# Residue replacements in a nanobody designed against a Panacea domain protein

The target was a bacterial antitoxin SocA-like Panacea domain-containing protein.

Target sequence: MALSKYEYSMELLAAMACKTIAEQKKIPQIKAFDSFIKSKTANMLFDERTAFWCNGPDYIADEYNREMESRVR

Starting nanobody (numbered sequentially, not by an antibody scheme): QVQLVESGGGLVQAGGSLRLSCAASGRTSSIRHYGWFRRAPGKEREFVATILARVDFPFYTDSVKGRFTISRDHAKNTVSLQMNSLRPEDTAVYYCAASDKRTVGLEEKDYDYWGQGTRVTVSA

Modelled complex:
Amino acid sequence: MALSKYEYSMELLAAMACKTIAEQKKIPQIKAFDSFIKSKTANMLFDERTAFWCNGPDYIADEYNREMESRVR
Amino acid sequence: QVQLVESGGGLVQAGGSLRLSCAASGRTSSIRHYGWFRRAPGKEREFVATILARVDFPFYTDSVKGRFTISRDHAKNTVSLQMNSLRPEDTAVYYCAASDKRTVGLEEKDYDYWGQGTRVTVSA
């Protein structure tokens, strides 16, 4: 199948999570989106087997922030 | 292959408004994002705005946020940039761009398809 029936929700959640991340980090939303889309958290979000898209955007943003903290440390 | 044609550029006084339009044709079903870039005299082409093609979610550079609005007409397959409260520093050639990649960036290399541009001049 070319596209999952959940892909619209996944894409919208990514955008909403990035709005949250951008506000928290005080960076432009496009920069937050560029960083997020390359992350392991984003890979989980777009993998329909994980059902990660069942979570809210704040949860997704929190997971992304945990991932970024582990890369620094 | 995707073709992009911009229109709507012109001369306008500071404080005025213009609406740019970009008609997309060809294999547009695979396009993930449409964007607007601009090139001011003596400067590199810079990011202005992008819109996620399926969910109509917009992103803007800080200097235009609150003044410019990117939108889509899905029936006509066009992308528009409504430019309000124009300033002389908005003077540039404006380019429509499109990408079939999920990744969205701020640079020319992140977009696969480009129009030829439309000139906007904002006088003091």

All structures and changes in binding described here were computed, and none was measured.

## Mutant 1: Arg32→Tyr, Phe57→Tyr, Arg102→Pro, Thr103→Asn

Together, Arg32→Tyr, Phe57→Tyr, Arg102→Pro and Thr103→Asn increased predicted affinity over the starting nanobody. In CDR1, Tyr32 exchanged a salt bridge with target Glu7 for a hydrogen bond and packed against Glu7 and Glu11. In CDR2, Tyr57 stayed on target Ala15, its added hydroxyl allowing a hydrogen bond to Gln29.

In CDR3, Pro102 kept contact with target Phe46 but not Ile37, and Asn103 left Ile37 to hydrogen-bond with target Asn43. Binder Glu107 also gained a salt bridge to target Lys38. The new polar pairings may have helped, although no replacement could be credited alone. This mutant became the parent sequence.

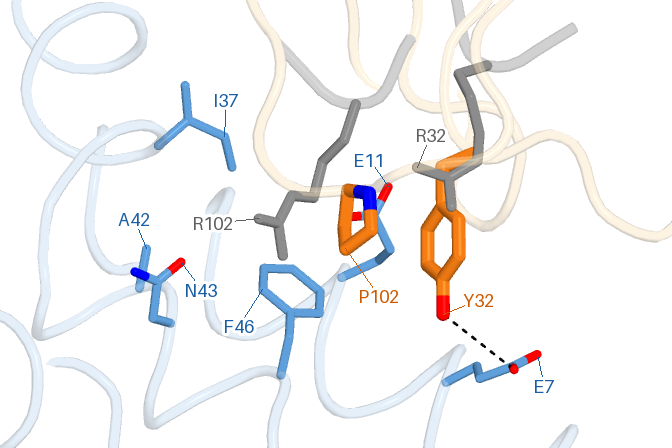
Arg32→Tyr and Arg102→Pro near target Glu7, Glu11, Ile37 and Phe46, with old side chains in gray, new ones in orange and target residues in blue. In every panel, a dashed line is a polar contact in that particular model; only those that persist from model to model count as bonds in the text.

## Mutant 2: Asn103→Thr, Glu107→Leu

The CDR3 pair Asn103→Thr and Glu107→Leu ranked far worse and was discarded. In the parent, Asn103 hydrogen-bonded to target Asn43 and Glu107 paired with target Lys38. Leucine cannot form that salt bridge, but the mutant could not be placed reliably on the target, so the cause remained uncertain.

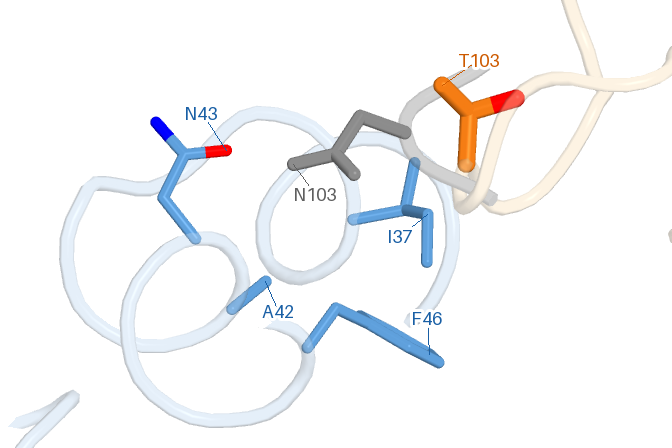
Asn103→Thr, overlaid on the parent's pose, near target Ile37, Asn43 and Phe46.

## Mutant 3: Arg54→Asn, Tyr57→Ile

Arg54→Asn with Tyr57→Ile was predicted to weaken binding greatly, and the parent sequence was kept. In its CDR2, Arg54 lay against target Glu7 and Glu11, forming a salt bridge with the former, while Tyr57 contacted target Ala15 and Gln29. The replacements removed a positive charge and a hydrogen-bonding aromatic side chain. No dependable model emerged to show which mattered.

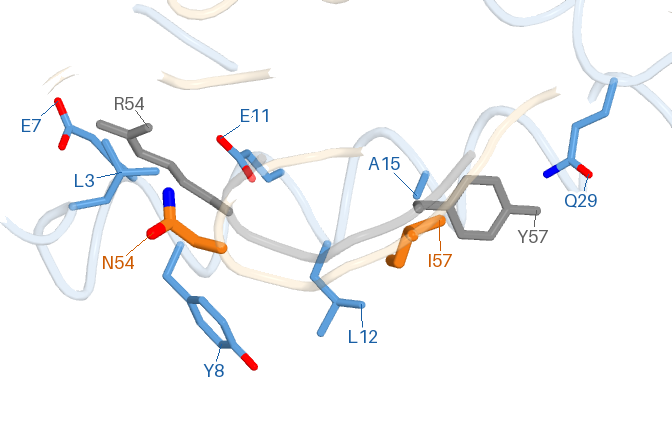
Arg54→Asn and Tyr57→Ile with target Glu7, Glu11, Ala15 and Gln29.

## Mutant 4: Val104→Ala

Predicted affinity increased greatly with Val104→Ala, which entered the parent sequence. Both side chains at this CDR3 position only grazed target Phe33 and Ile37, so direct contacts did not explain the gain. Elsewhere, binder Thr50 reached target Phe33 and binder Asn103 reached target Phe46, while binder Tyr32 stopped packing against target Glu7. The smaller residue may have let neighbouring loops settle more favorably.

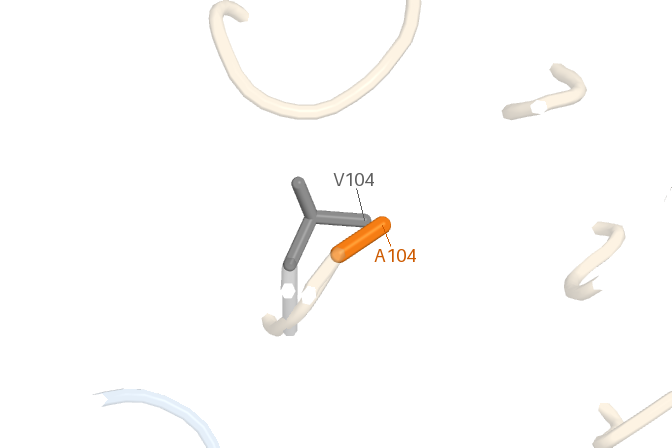
Val104→Ala, with no target residue near enough to be drawn.

## Mutant 5: His33→Val, Pro102→Ile

The combined predicted effect of His33→Val and Pro102→Ile was neutral, and neither was retained. In CDR1, valine lost the histidine's hydrogen bond to target Glu11 and found no lasting partner. Ile102 extended the proline's contact with target Phe46 to Ala42 and Asn43. A polar loss and a packing gain may have cancelled, or both may have been minor.

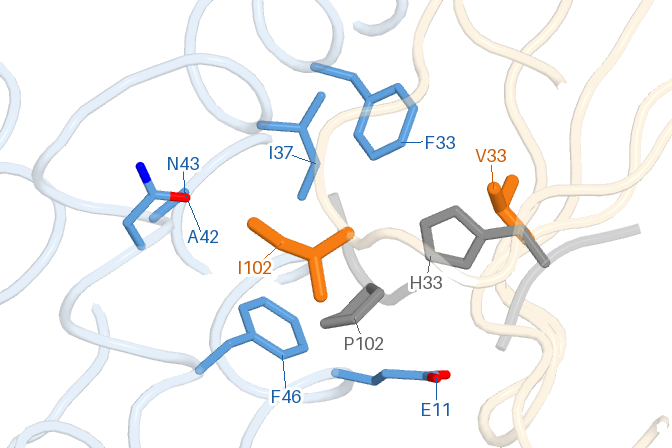
Pro102→Ile and His33→Val beside target Glu11, Ala42, Asn43 and Phe46.

## Mutant 6: Tyr32→Glu, Leu52→Met, Val55→Leu, Phe59→Ser

Combining Tyr32→Glu, Leu52→Met, Val55→Leu and Phe59→Ser was predicted to destabilize the complex severely, and the set was dropped. No convincing binding geometry was obtained. In the parent, Tyr32, Leu52 and Val55 all touched target Glu11, and Phe59 rested on target Cys18, Gln29, Ile30 and Phe33. Placing an acid near Glu11 or removing the well-packed ring could each have been costly, but the four changes were not separable.

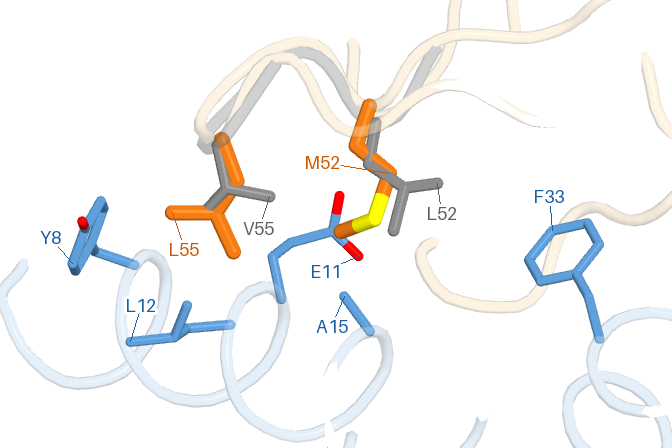
Val55→Leu and Leu52→Met, overlaid on the parent's pose, near target Tyr8, Glu11, Leu12 and Phe33.

## Mutant 7: Val55→Lys

Val55→Lys, in CDR2, ranked far worse and was not kept. Valine had packed against target Tyr8, Glu11 and Leu12. Lysine still touched Tyr8 and Leu12, adding a hydrogen bond to Tyr8 and a backbone one to Glu11. However, binder Tyr32 and His33 lost target Glu11, and binder Phe59 lost target Cys18. A long, charged side chain apparently fitted this partly hydrophobic site poorly, despite the nearby glutamate.

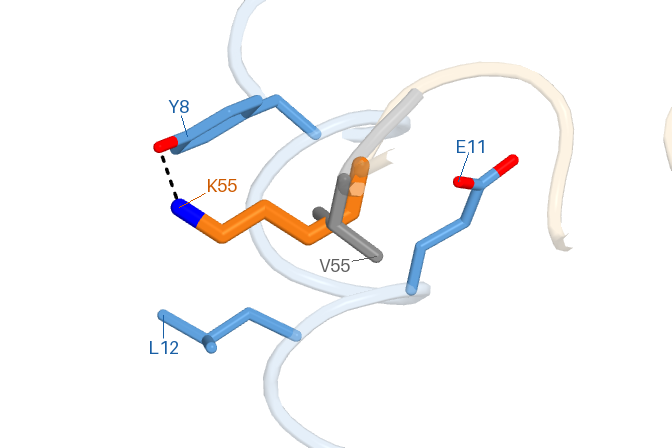
Val55→Lys among target Tyr8, Glu11 and Leu12.

## Mutant 8: His33→Asn, Leu52→Tyr, Pro102→Ile, Leu106→Arg

With His33→Asn, Leu52→Tyr, Pro102→Ile and Leu106→Arg, predicted affinity decreased sharply, so the parent sequence stood. The mutant's position on the target was unresolved. Previously, His33 and Pro102 had contacted target Glu11 and Phe46, respectively, and both leucines had leaned on target Phe33. A bulky tyrosine or charged arginine might have disrupted that nonpolar packing, although neither was tested alone.

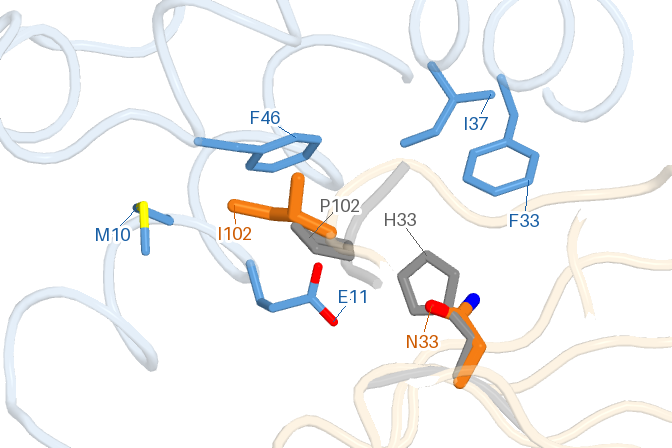
Pro102→Ile and His33→Asn, overlaid on the parent's pose, near target Glu11, Phe33, Ile37 and Phe46.

## Mutant 9: Val55→Thr

Val55→Thr left predicted affinity essentially unchanged, and valine stayed. Threonine, similarly small and branched, preserved the packing against target Tyr8, Glu11 and Leu12 and added side-chain and backbone hydrogen bonds to Glu11. Meanwhile, binder Tyr32 and His33 lost their contacts with that glutamate. Compact shape seemed to matter more at this position than extra hydrogen bonds.

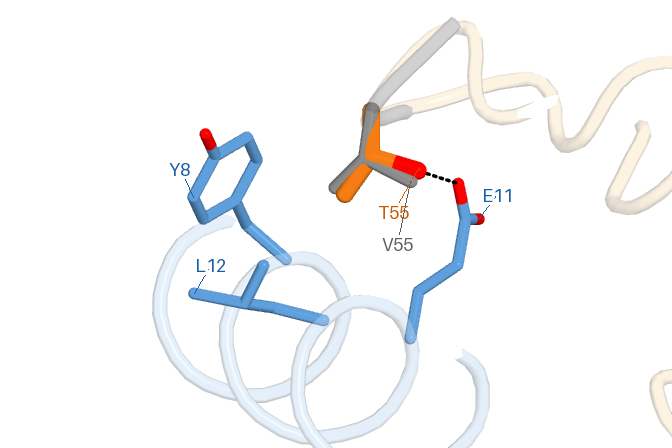
Val55→Thr next to target Tyr8, Glu11 and Leu12.

## Mutant 10: Leu106→Ile

The CDR3 replacement Leu106→Ile ranked about level with the parent sequence and was not adopted. Both isomers lay against target Ile30, Phe33 and Asp34. Binder Asp62 gained contact with target Pro28, while binder Phe59 lost target Ile30. This largely nonpolar stretch of helix appeared to accept either branching pattern.

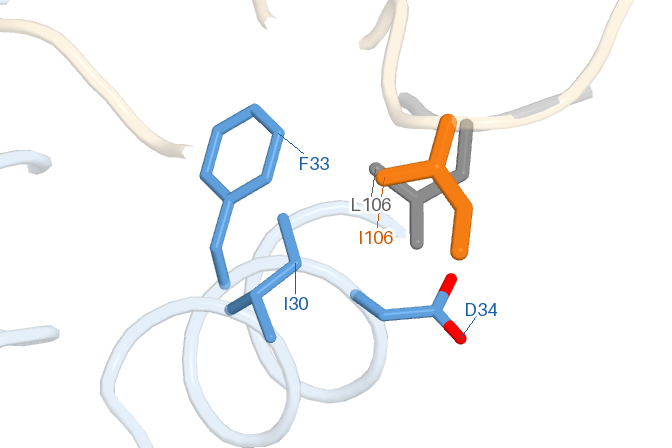
Leu106→Ile beside target Ile30, Phe33 and Asp34.

## Mutant 11: Arg54→Gly

Little change in binding was predicted for Arg54→Gly, and arginine was retained. It had packed against target Leu3 and Glu11 in this parent, whereas glycine merely brushed Tyr8. Binder Tyr32 gained contacts with target Glu7 and Phe46, perhaps compensating, although binder Glu107 lost its salt bridge to target Lys38. The arginine side chain thus seemed dispensable in this background.

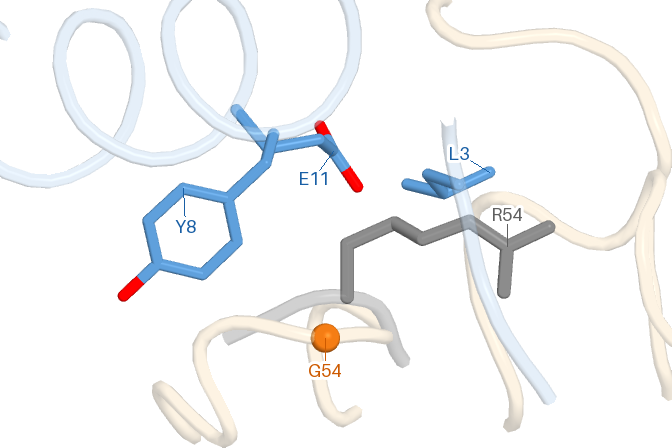
Arg54→Gly with target Leu3, Tyr8 and Glu11.

## Mutant 12: Val55→Arg

The predicted effect of Val55→Arg was strongly negative, and it was rejected. Arginine kept valine's contacts with target Tyr8, Glu11 and Leu12, and added hydrogen bonds like those of lysine. Binder Tyr32 and His33 again lost target Glu11, but the tolerated threonine had shared those losses. The length or charge of the two basic residues was therefore the likelier problem.

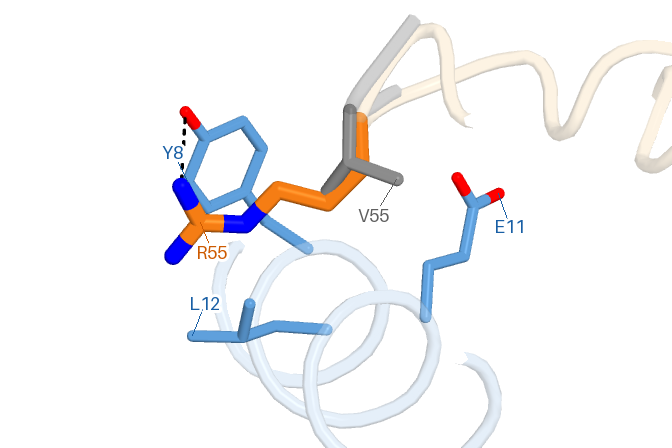
Val55→Arg among target Tyr8, Glu11 and Leu12.

## Mutant 13: Leu52→Gly

Leu52→Gly was predicted to weaken binding drastically and was set aside. This CDR2 leucine had spanned target Glu11 and Phe33, and without it no trustworthy complex was modelled. Glycine probably left a gap between those helical residues, and it may also have made the loop too flexible.

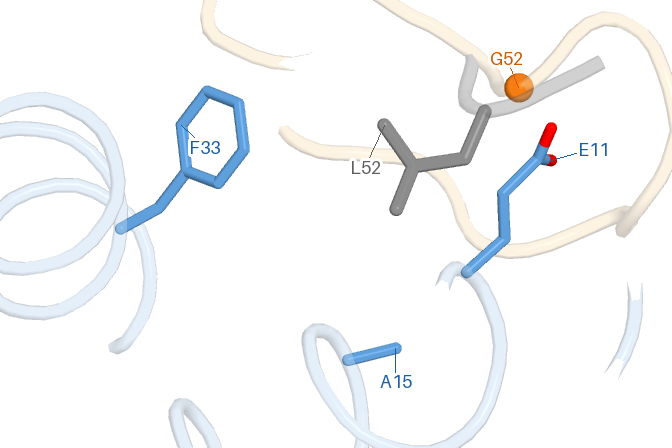
Leu52→Gly near target Glu11, Ala15 and Phe33.

## Mutant 14: Leu52→Asn, Pro102→Ala

Leu52→Asn with Pro102→Ala ranked far worse, leaving the parent sequence in place. The mutant had no well-defined binding orientation. Asparagine approaches leucine in size but is a polar partner for target Phe33, and alanine offers target Phe46 less surface than proline. The glycine result made binder position 52 the stronger suspect, without clearing position 102.

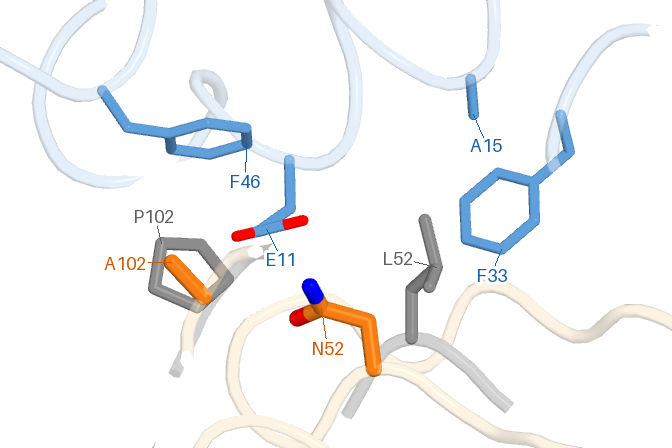
Leu52→Asn and Pro102→Ala with target Glu11, Ala15, Phe33 and Phe46.

## Mutant 15: Asn103→Pro

A large decrease in predicted affinity followed Asn103→Pro, which was not carried forward. Proline packed against target Ile37 instead of Phe46, and binder Thr50 lost target Phe33, reversing both contact gains seen with Val104→Ala. These modest shifts did not fully explain the result. Proline restricts the backbone and lacks an amide hydrogen, so it may have strained CDR3.

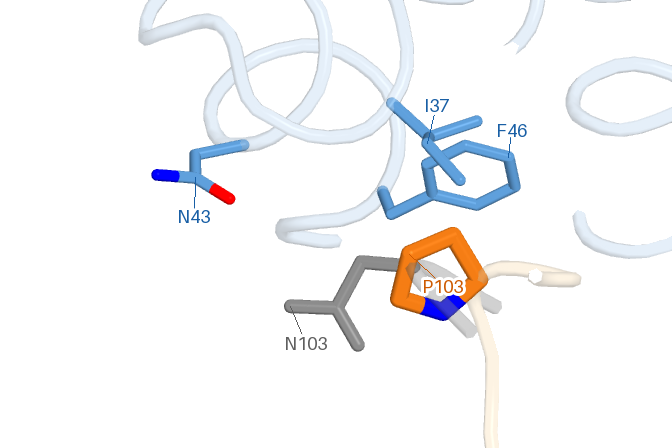
Asn103→Pro beside target Ile37, Asn43 and Phe46.

## Mutant 16: His33→Tyr, Asp56→Gly

His33→Tyr with Asp56→Gly was predicted to stabilize the complex, and both were retained. Binder Tyr33 gave up the histidine's hydrogen bond to target Glu11 and packed against target Phe33 and Ile37, a nonpolar surface suited to its larger ring. Binder position 56, in CDR2, made no persistent contact before or after, but nearby Arg54 gained packing against target Tyr8 and a backbone hydrogen bond to Glu11.

The gain came despite lost contacts, including binder Leu52 with target Phe33 and binder Glu107 with target Lys38. The new ring, a freer CDR2 backbone or removal of an acid could each have contributed.

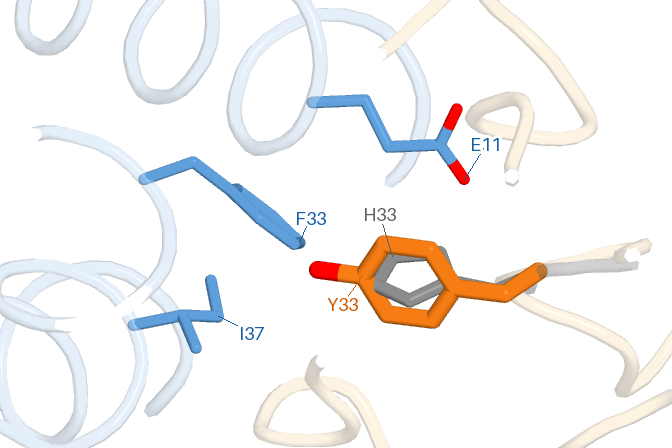
His33→Tyr near target Glu11, Phe33 and Ile37.

## The resulting nanobody

Mutant 16 was the best design overall and ranked far better than the start, with a confidently predicted interface. It carried Arg32→Tyr, His33→Tyr, Asp56→Gly, Phe57→Tyr, Arg102→Pro, Thr103→Asn and Val104→Ala.

Final sequence: QVQLVESGGGLVQAGGSLRLSCAASGRTSSIYYYGWFRRAPGKEREFVATILARVGYPFYTDSVKGRFTISRDHAKNTVSLQMNSLRPEDTAVYYCAASDKPNAGLEEKDYDYWGQGTRVTVSA

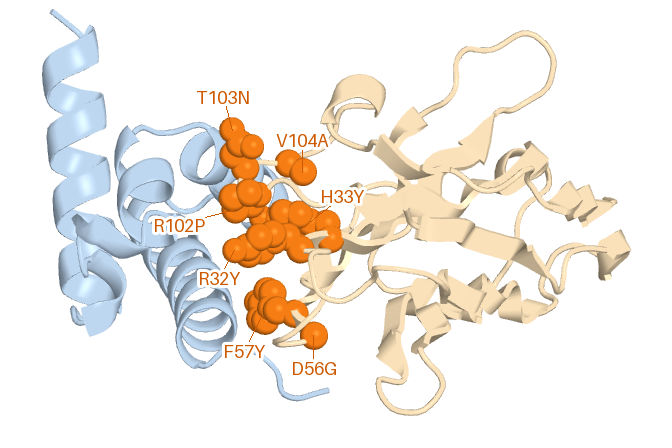
The whole final complex, with the target in pale blue, the binder in pale orange and side chains differing from the start as orange spheres.

## What the predictions favored

The predictions favored aromatic and aliphatic cover for target Ile30, Phe33 and Ile37, supplied by binder Tyr33, Phe59, framework Phe47 and leucine or isoleucine at 106, with Thr50 alongside. Binder Tyr32 and Pro102 covered target Phe46, while binder Tyr57 lay against target Ala15 and Lys19 and hydrogen-bonded to Gln29. Alanine in place of valine at binder position 104 was the only gain traced to a single replacement.

Along the target helix bearing Tyr8, Glu11 and Leu12, the models preferred leucine at binder position 52 and compact valine or threonine at 55. Final salt bridges joined binder Arg54 to target Glu7 and Glu11, and binder Asp110 to target Lys38, although Arg54 had been replaceable in an earlier parent.

The predictions argued against long basic side chains at binder position 55, glycine at 52 and proline at 103. Other replacements of Leu52, and polar or charged residues at 59 and 106, also fared poorly, but were tested only alongside other changes. Overall, shape and nonpolar fit appeared to be better guides to predicted affinity than added hydrogen bonds.